# Shaping a minibinder against a phage tail terminator

We began with a 64-residue minibinder that laid two helices across the strands and loops of a tail terminator from an unclassified Caudoviricetes phage.

The target: MDYEKALVRGIGETLALETDVLSWIDPDATGAYSDAQAGLYVGAVPSSPRRAVAMNSYTVAMHPDPIIGVQFHYAAQDPEDLTEMAQAVSDVLEGRWGGMLGSVRLVASAWQSGTPLGQDANGREQRTENYYLTIARSIPNR

The starting design: SDLSPDLIEYIEFLIRSAEYAMDEIENIDEDDDNAFEEIQENQQIIAIYLQQILRILERYLESQ

This is the structural model for those sequences.
Amino acid sequence: MDYEKALVRGIGETLALETDVLSWIDPDATGAYSDAQAGLYVGAVPSSPRRAVAMNSYTVAMHPDPIIGVQFHYAAQDPEDLTEMAQAVSDVLEGRWGGMLGSVRLVASAWQSGTPLGQDANGREQRTENYYLTIARSIPNR
Amino acid sequence: SDLSPDLIEYIEFLIRSAEYAMDEIENIDEDDDNAFEEIQENQQIIAIYLQQILRILERYLESQ
């Protein structure tokens, strides 16, 4: 199983369930985008929405248990929306321990860093934040 | 302590993970060309686990 792909899906589903602000846009699903919430994507932030956030994952360590980094790239025309999206992610992930993120068993999650990026070509303010998540191996043959 | 057994188990898990990285440092051959880099990598891993413990405890204390 690809831990990173499963983790990103689990985070997306959890953020959509536990916040009023974020709507997860499953890259494997078909359907219309929602305008009522900020879209949460995998990969690149799309150019057209007033506000959006995207996730990308990377491996930080594999032993003794995986530590996976997840970078959130926020973009918003209104700085208040930027803060609101980042706070929604923090409310769910900062200091989170135990339980499942989709099919992945979480040990712990914590904010690691963030960087302002200035404006994009459409005048949206941007920033990134990185969270490091430690995952428990739950199946011996993984 | 008012900490739940499950929370204690996860903190202990993180402590054991940090101890593993500390043991890795103790086993590094100081004459190995990669020794300095390996020490730094394990120190960073230890710091990550300790930071995660701190954030869990901060979140718990805020909920009291």

The binder's first helix ran from the target's Trp97, past Val107, to the loop carrying Pro64 and Asp65. Its second reached from the target's Ala61 and Ile67, across Tyr132 and Thr134, to Glu94.

All structures and outcomes were computed rather than measured, each effect coming from a comparison of predicted interfaces. At each step, a script made substitutions in the best binder so far, which we called the working design.

## p.Gln52Ile

The predicted effect of p.Gln52Ile on affinity was severely detrimental. Midway along the second helix, Gln52 had rested against the target's Ala108 and hydrogen-bonded to Thr134 and the backbone of Tyr132. The variant could not be placed reliably, so its contacts were unknown. Isoleucine's side chain cannot form hydrogen bonds, which suggested that Gln52 had been a polar anchor. We kept it.

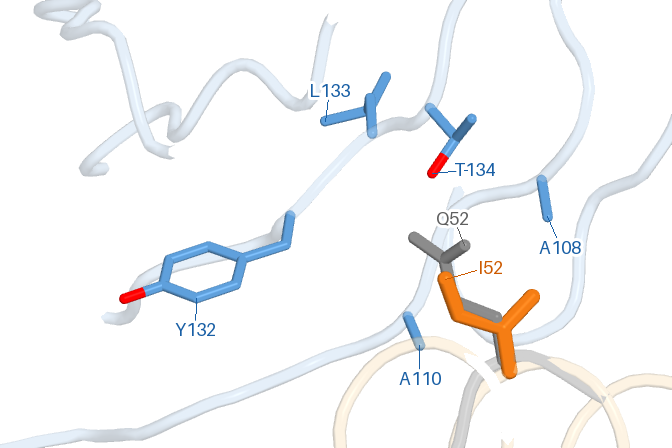
Binder p.Gln52Ile, laid onto the earlier design's pose near Ala108, Tyr132 and Thr134, with the old side chain gray, the new one orange and target residues blue. Dashes in these pictures mark polar contacts in a single prediction; only those that persist from model to model count as bonds in the text.

## p.Tyr10Ala

Owing to p.Tyr10Ala, the modelled complex strengthened. On the first helix, tyrosine had touched the target's Trp97, Gly98 and Val107 and hydrogen-bonded to Arg105. Alanine retained only Trp97. The lost contacts did not explain the gain, though the large ring may have been an awkward fit. Ala10 entered the working design.

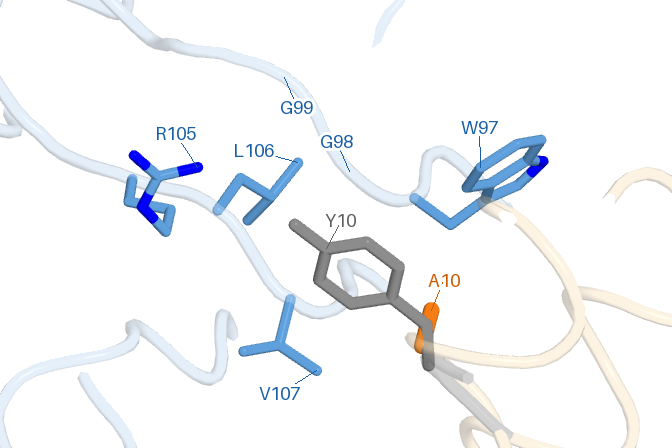
Binder p.Tyr10Ala beside the target's Trp97, Gly98, Arg105 and Val107.

## p.Tyr20Glu

The p.Tyr20Glu variant, set against the working design, was predicted to be a much stronger binder. Both side chains leaned on the target's Pro64, and the binder's Ala21 now reached that proline too. Glutamate also sat near the target's Asp65, an unfavorable pairing of negative charges. Perhaps shedding the ring let the helix settle against the loop, outweighing the repulsion. We carried Glu20 forward.

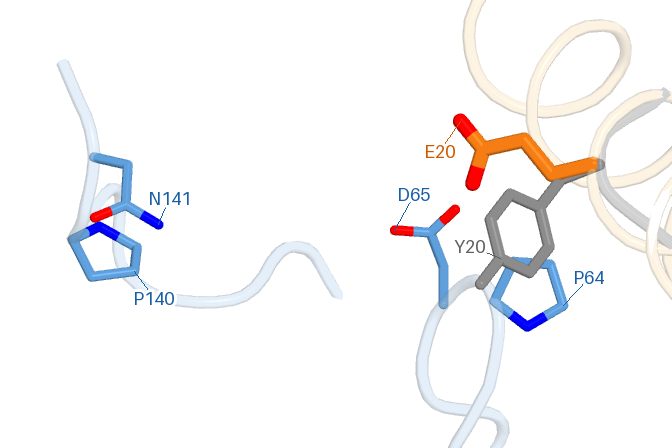
Binder p.Tyr20Glu beside the target's Pro64 and Asp65.

## p.Tyr60Trp

Swapping in p.Tyr60Trp left predicted binding about where it had been. Near the end of the second helix, neither ring made a lasting contact with the target, so the larger one apparently had nothing to add. Tyr60 stayed in place.

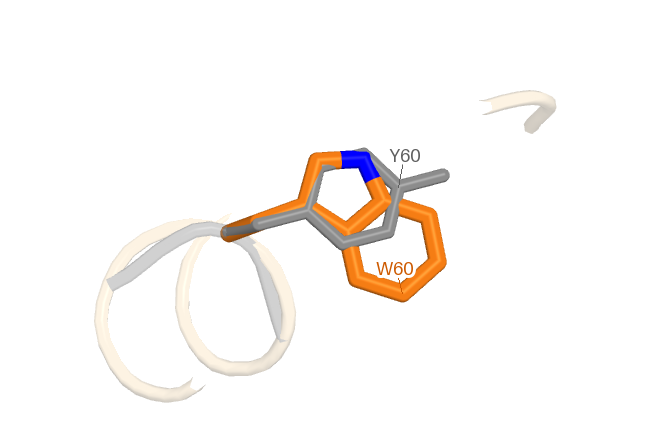
Binder p.Tyr60Trp, with no target residue near enough to draw.

## p.Leu7Ile and p.Leu14Gln

For p.Leu7Ile with p.Leu14Gln, the prediction was greatly impaired binding. Isoleucine preserved the contact of Leu7 with the target's Trp97. Leu14 had by now been lying against the target's Val107 and Thr134, whereas glutamine reached only Val107. Farther along, the binder's Ala21 lost Pro64. A polar amide on a largely nonpolar patch was the likelier culprit, but this step could not separate the substitutions. We kept both leucines.

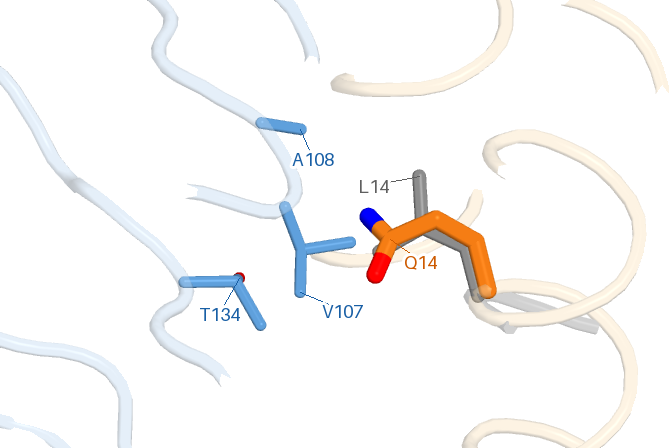
Binder p.Leu14Gln beside the target's Val107, Ala108 and Thr134.

## p.Phe13Arg

Applied to this binder, p.Phe13Arg was predicted to be detrimental. The first helix's Phe13 had covered the target's Asp65, Val107 and Ala136. Arginine touched the same residues and formed a salt bridge with Asp65, but brought its positive charge near the target's Arg105, while the binder's Ala21 again left Pro64. The salt bridge apparently could not replace a flat, nonpolar ring. Phe13 remained.

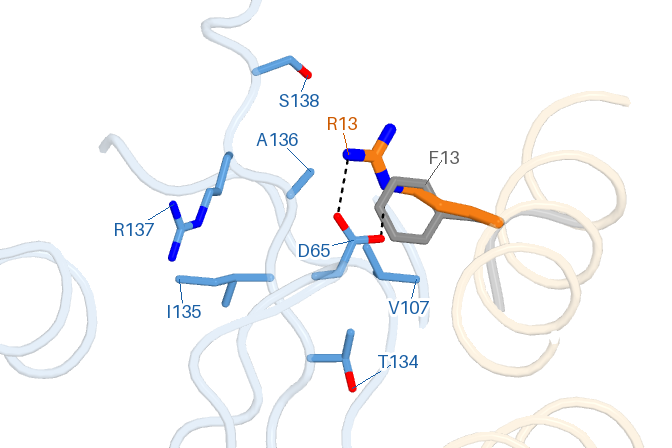
Binder p.Phe13Arg beside the target's Asp65, Val107 and Ala136.

## p.Tyr49Arg

The expected effect of p.Tyr49Arg on affinity was strongly detrimental. From the second helix, tyrosine had nestled against the target's Pro64, Ile67 and Thr134 and hydrogen-bonded to the backbone of Asp65. Arginine kept that bond and the Ile67 contact, and hydrogen-bonded to Thr134, but Pro64 lost both this side chain and the binder's Ala21. A charge probably suited these partly nonpolar surroundings poorly. We retained Tyr49.

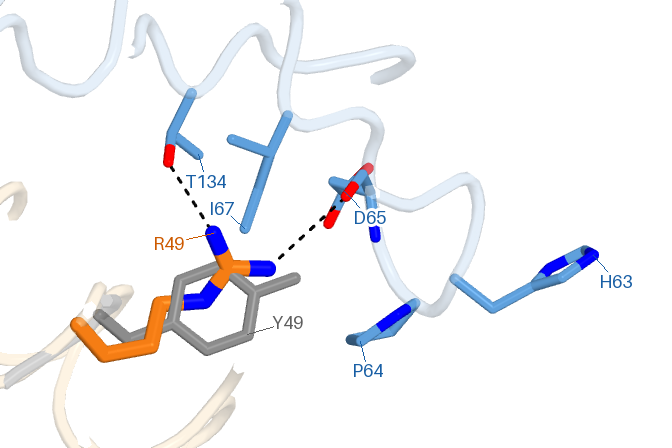
Binder p.Tyr49Arg beside the target's Pro64, Asp65, Ile67 and Thr134.

## p.Ile45Val

With p.Ile45Val, the modelled complex held about as well as before. Isoleucine, on the second helix, had touched the target's Ala61, and the shorter valine touched Ile67 instead. One branched, nonpolar side chain seemed to serve as well as the other, and Ile45 stayed.

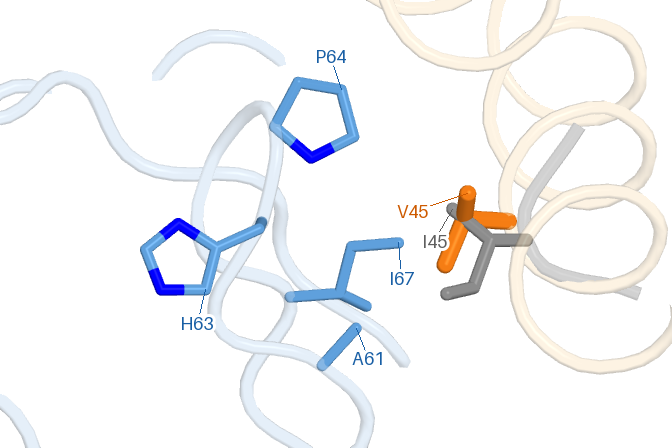
Binder p.Ile45Val beside the target's Ala61 and Ile67.

## p.Asn42Arg and p.Tyr60Trp

The variant combining p.Asn42Arg and p.Tyr60Trp was predicted to bind more strongly than the working design. On the second helix, Asn42 had made no persistent contact, and arginine only grazed the target's His63. Position 60 stayed clear of the target. Elsewhere, the binder's Glu24 gained a hydrogen bond to His63, while its Glu58 came near the target's similarly charged Glu94.

Since p.Tyr60Trp alone had been neutral, Arg42 was the likelier contributor, perhaps acting indirectly around His63. Both substitutions joined the working design.

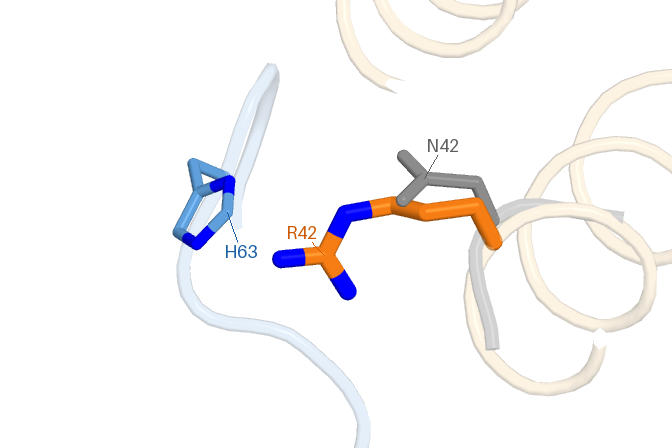
Binder p.Asn42Arg beside the target's His63.

## p.Ser17Glu and p.Arg55Gln

Swapping in p.Ser17Glu and p.Arg55Gln gave a weaker predicted binder. On the first helix, Ser17 had by now been hydrogen-bonding to the target's Asp65. Glutamate lost that bond, touched Pro64 and set its own negative charge beside Asp65. On the second helix, glutamine preserved Arg55's contact with the target's Ala110 and its hydrogen bond to the Trp111 backbone, but gave up the salt bridge to Glu94.

A salt bridge that the working design had between its Glu20 and the target's Arg142 also disappeared. Either substitution could have been responsible, and we took neither.

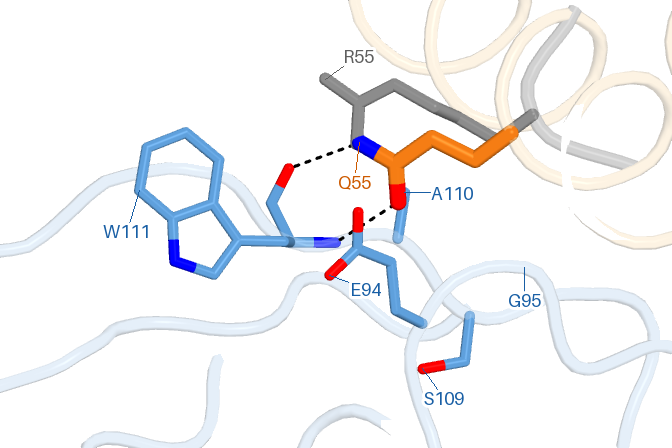
Binder p.Arg55Gln beside the target's Glu94, Ala110 and Trp111.

## p.Ala10Asp

For p.Ala10Asp, the prediction was essentially unaltered binding. Aspartate kept alanine's contact with the target's Trp97, reached Val107, hydrogen-bonded to the Gly98 backbone and formed a salt bridge with Arg105. Meanwhile, the binder's Glu20 lost its bridge to Arg142. That loss, or the cost of stripping water from a charge, may have cancelled the gains. We kept Ala10.

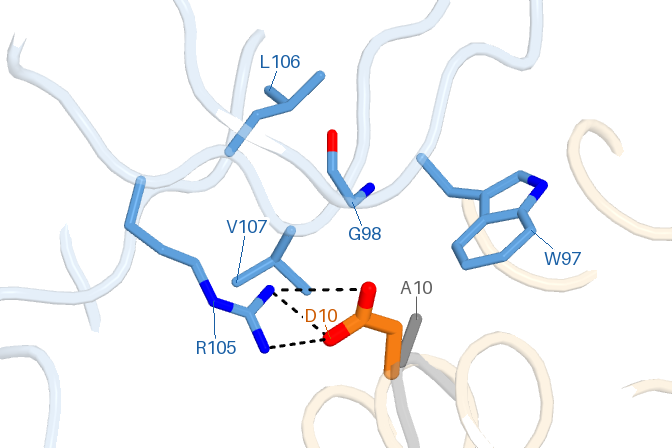
Binder p.Ala10Asp beside the target's Trp97, Gly98, Arg105 and Val107.

## p.Leu7Ile and p.Glu20Gln

Applied together, p.Leu7Ile and p.Glu20Gln were predicted to be roughly neutral. Isoleucine again met the target's Trp97, although the binder's Ala10 no longer did. Glutamine stayed against Pro64 and shed both the repulsion from Asp65 and the salt bridge to Arg142.

Unless the substitutions offset each other, position 20 did not need a charge, and the earlier damage from p.Leu7Ile with p.Leu14Gln had probably come from position 14. The working design was unchanged.

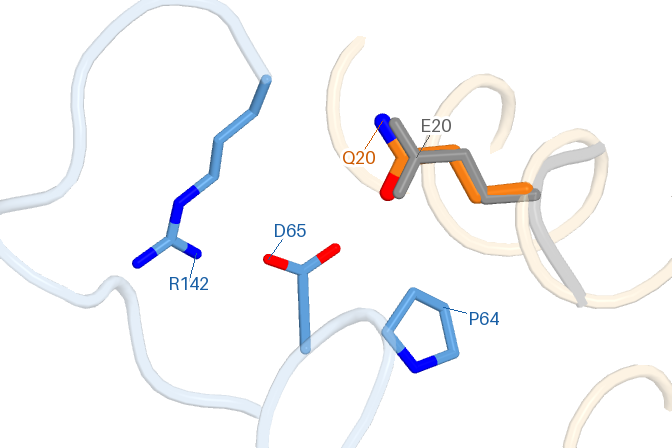
Binder p.Glu20Gln beside the target's Pro64, Asp65 and Arg142.

## p.Arg16Ser and p.Tyr49Leu

No appreciable effect on affinity was expected from p.Arg16Ser with p.Tyr49Leu. On the first helix, Arg16 had sat near the target's positively charged Arg142, and serine replaced that repulsion with hydrogen bonds. Leucine held on to the target's Ile67 but gave up tyrosine's contacts with Pro64, Thr134 and the Asp65 backbone. A gain may have balanced a loss, or both changes may have been mild. Neither was carried forward.

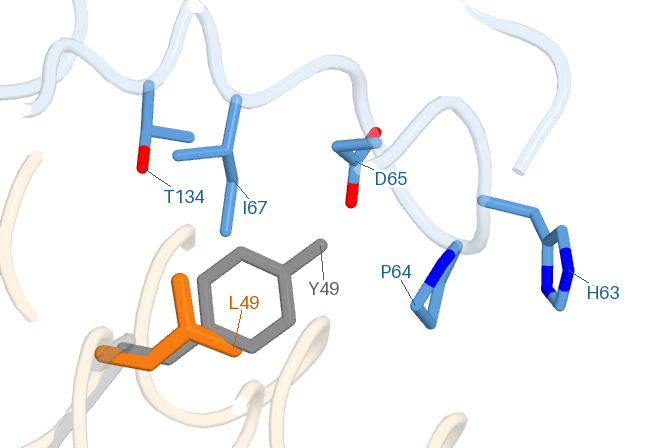
Binder p.Tyr49Leu beside the target's Pro64, Asp65, Ile67 and Thr134.

## p.Ser17Gln

Owing to p.Ser17Gln, the modelled complex weakened sharply. Serine had been tucked against the target's Asp65 and hydrogen-bonded to it. The longer glutamine touched Pro64 instead, and the binder's Phe13 lost Ala136. Glutamate here had lost the same contacts, and since glutamine is uncharged, repulsion could not be the whole story. The site appeared to need a short hydrogen-bond donor, and Ser17 stayed.

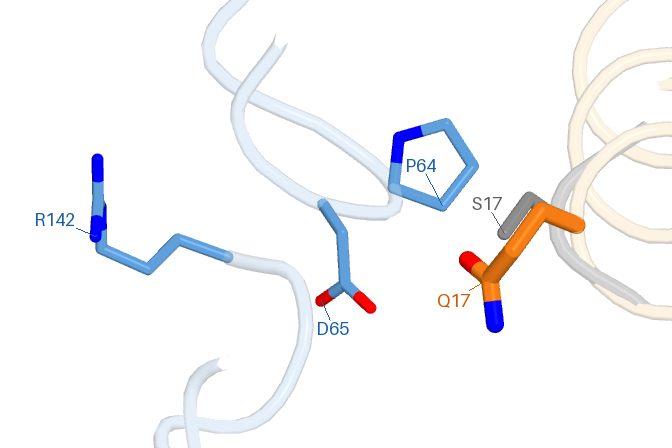
Binder p.Ser17Gln beside the target's Pro64, Asp65 and Arg142.

## p.Ile45Met and p.Arg55Asp

The variant carrying p.Ile45Met and p.Arg55Asp was predicted to be a far weaker binder than the working design. Methionine kept isoleucine's contact with the target's Ala61 and added His63. Aspartate lost arginine's hold on Ala110 and the Trp111 backbone, and turned the salt bridge with Glu94 into a repulsion. The binder's Gln51 and Glu20 also lost their respective links to Gln112 and Arg142. Charge reversal was the more plausible cause, though it was not tested alone. We discarded the pair.

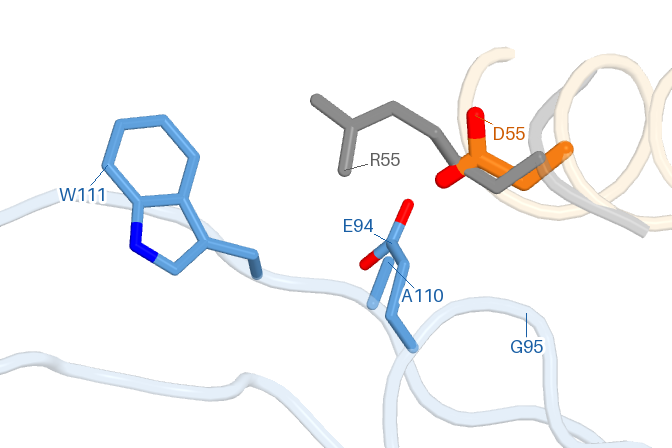
Binder p.Arg55Asp beside the target's Glu94, Ala110 and Trp111.

## p.Leu14Lys and p.Gln51Leu

Swapping in p.Leu14Lys and p.Gln51Leu left a much weaker binder in the predictions. Leu14 had covered the target's Val107 and Thr134, and the second helix's Gln51 had hydrogen-bonded to Gln112. No trustworthy arrangement of the complex emerged, so we could only reason from chemistry. Lysine would bring a charge to a largely nonpolar patch, and leucine could not preserve the hydrogen bond. Either might have mattered, and neither was kept.

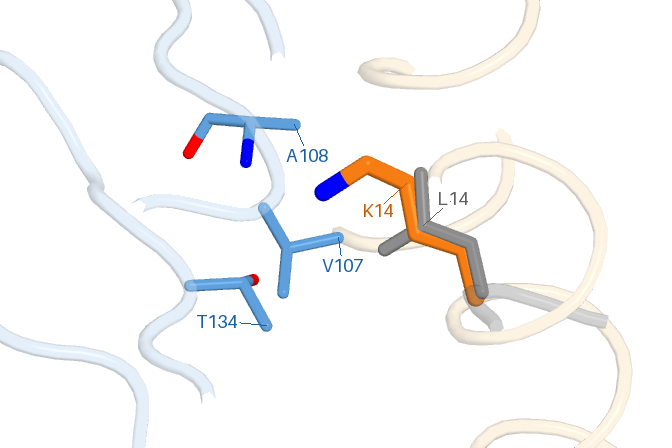
Binder p.Leu14Lys, laid onto the earlier design's pose near the target's Val107, Ala108 and Thr134.

## p.Tyr49Arg with Arg42 and Trp60 present

For p.Tyr49Arg in this newer working design, the prediction was impaired binding, though less severely than before. Arginine again kept the target's Ile67 and the Asp65 backbone, hydrogen-bonded to Thr134 and lost tyrosine's contact with Pro64. The binder's Ser17, Ala21 and Glu24 also lost contacts along that loop. New contacts elsewhere, including the binder's Trp60 with the target's Trp97, apparently did not compensate. Tyr49 remained.

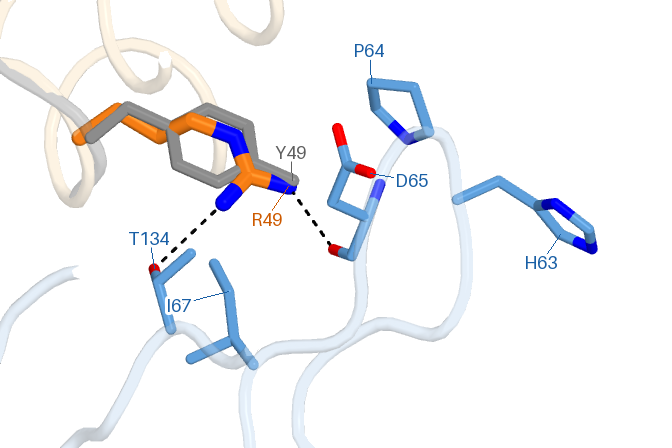
Binder p.Tyr49Arg beside the target's His63, Pro64, Asp65, Ile67 and Thr134.

## p.Phe13Lys

Applied to this binder, p.Phe13Lys was predicted to harm binding. Phenylalanine had been touching the target's Asp65, Val107, Ala136 and now Arg142. Lysine kept Val107 and Ala136 and formed a salt bridge with Asp65, but lost Arg142. As with arginine, a flexible, charged side chain seemed a poor replacement for the ring, and we kept Phe13.

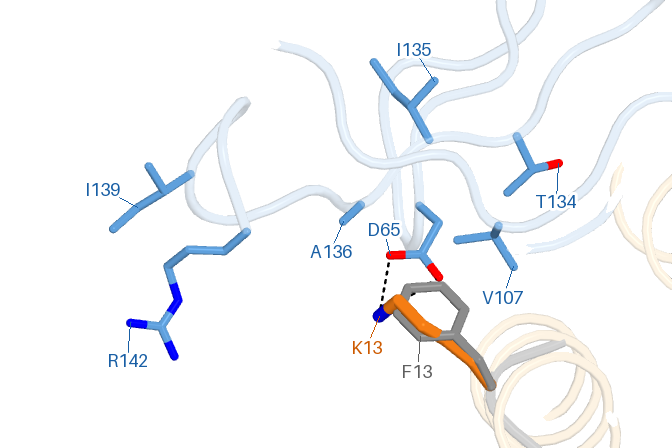
Binder p.Phe13Lys beside the target's Asp65, Val107, Ala136 and Arg142.

## The final design and the target's preferences

The best design overall carried p.Tyr10Ala, p.Tyr20Glu, p.Asn42Arg and p.Tyr60Trp. Its interface was modelled with confidence, and it was predicted to bind far better than the starting design.

Its sequence: SDLSPDLIEAIEFLIRSAEEAMDEIENIDEDDDNAFEEIQERQQIIAIYLQQILRILERWLESQ

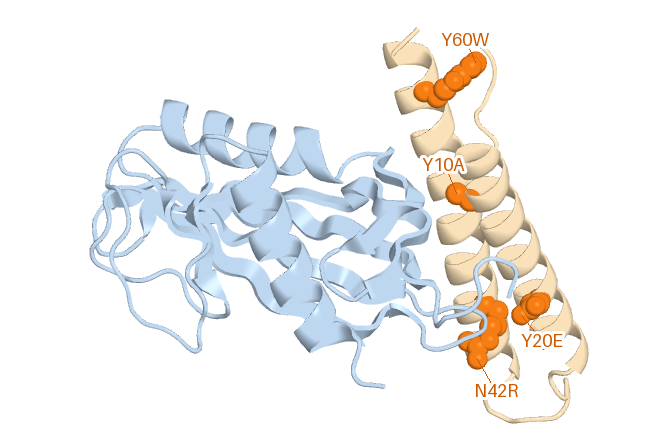
The whole final complex, with the target pale blue, the binder pale orange and the side chains that differ from the start as orange spheres.

On the binder's first helix, the predictions favored a nonpolar core of Phe13 and probably Leu14 over the target's Val107, with leucine or isoleucine at position 7 against Trp97. They favored a small Ser17 hydrogen-bonding to the target's Asp65, and side chains less bulky than tyrosine at positions 10 and 20.

On the second helix, they favored Gln52 bonding to the target's Thr134 and Tyr132 backbone, isoleucine or valine at position 45, and an uncharged residue such as tyrosine at position 49 against Ile67. From paired substitutions, and so less certainly, they favored Arg55 opposite the target's Glu94 and Arg42 near His63.

The choices to avoid were positive charges at binder positions 13 and 49, a longer side chain at 17, a nonpolar one at 52, and probably a polar residue at 14 or an acid at 55. A new salt bridge was no guarantee of better predicted binding, and the gains at positions 10 and 20 both came from removing a bulky ring.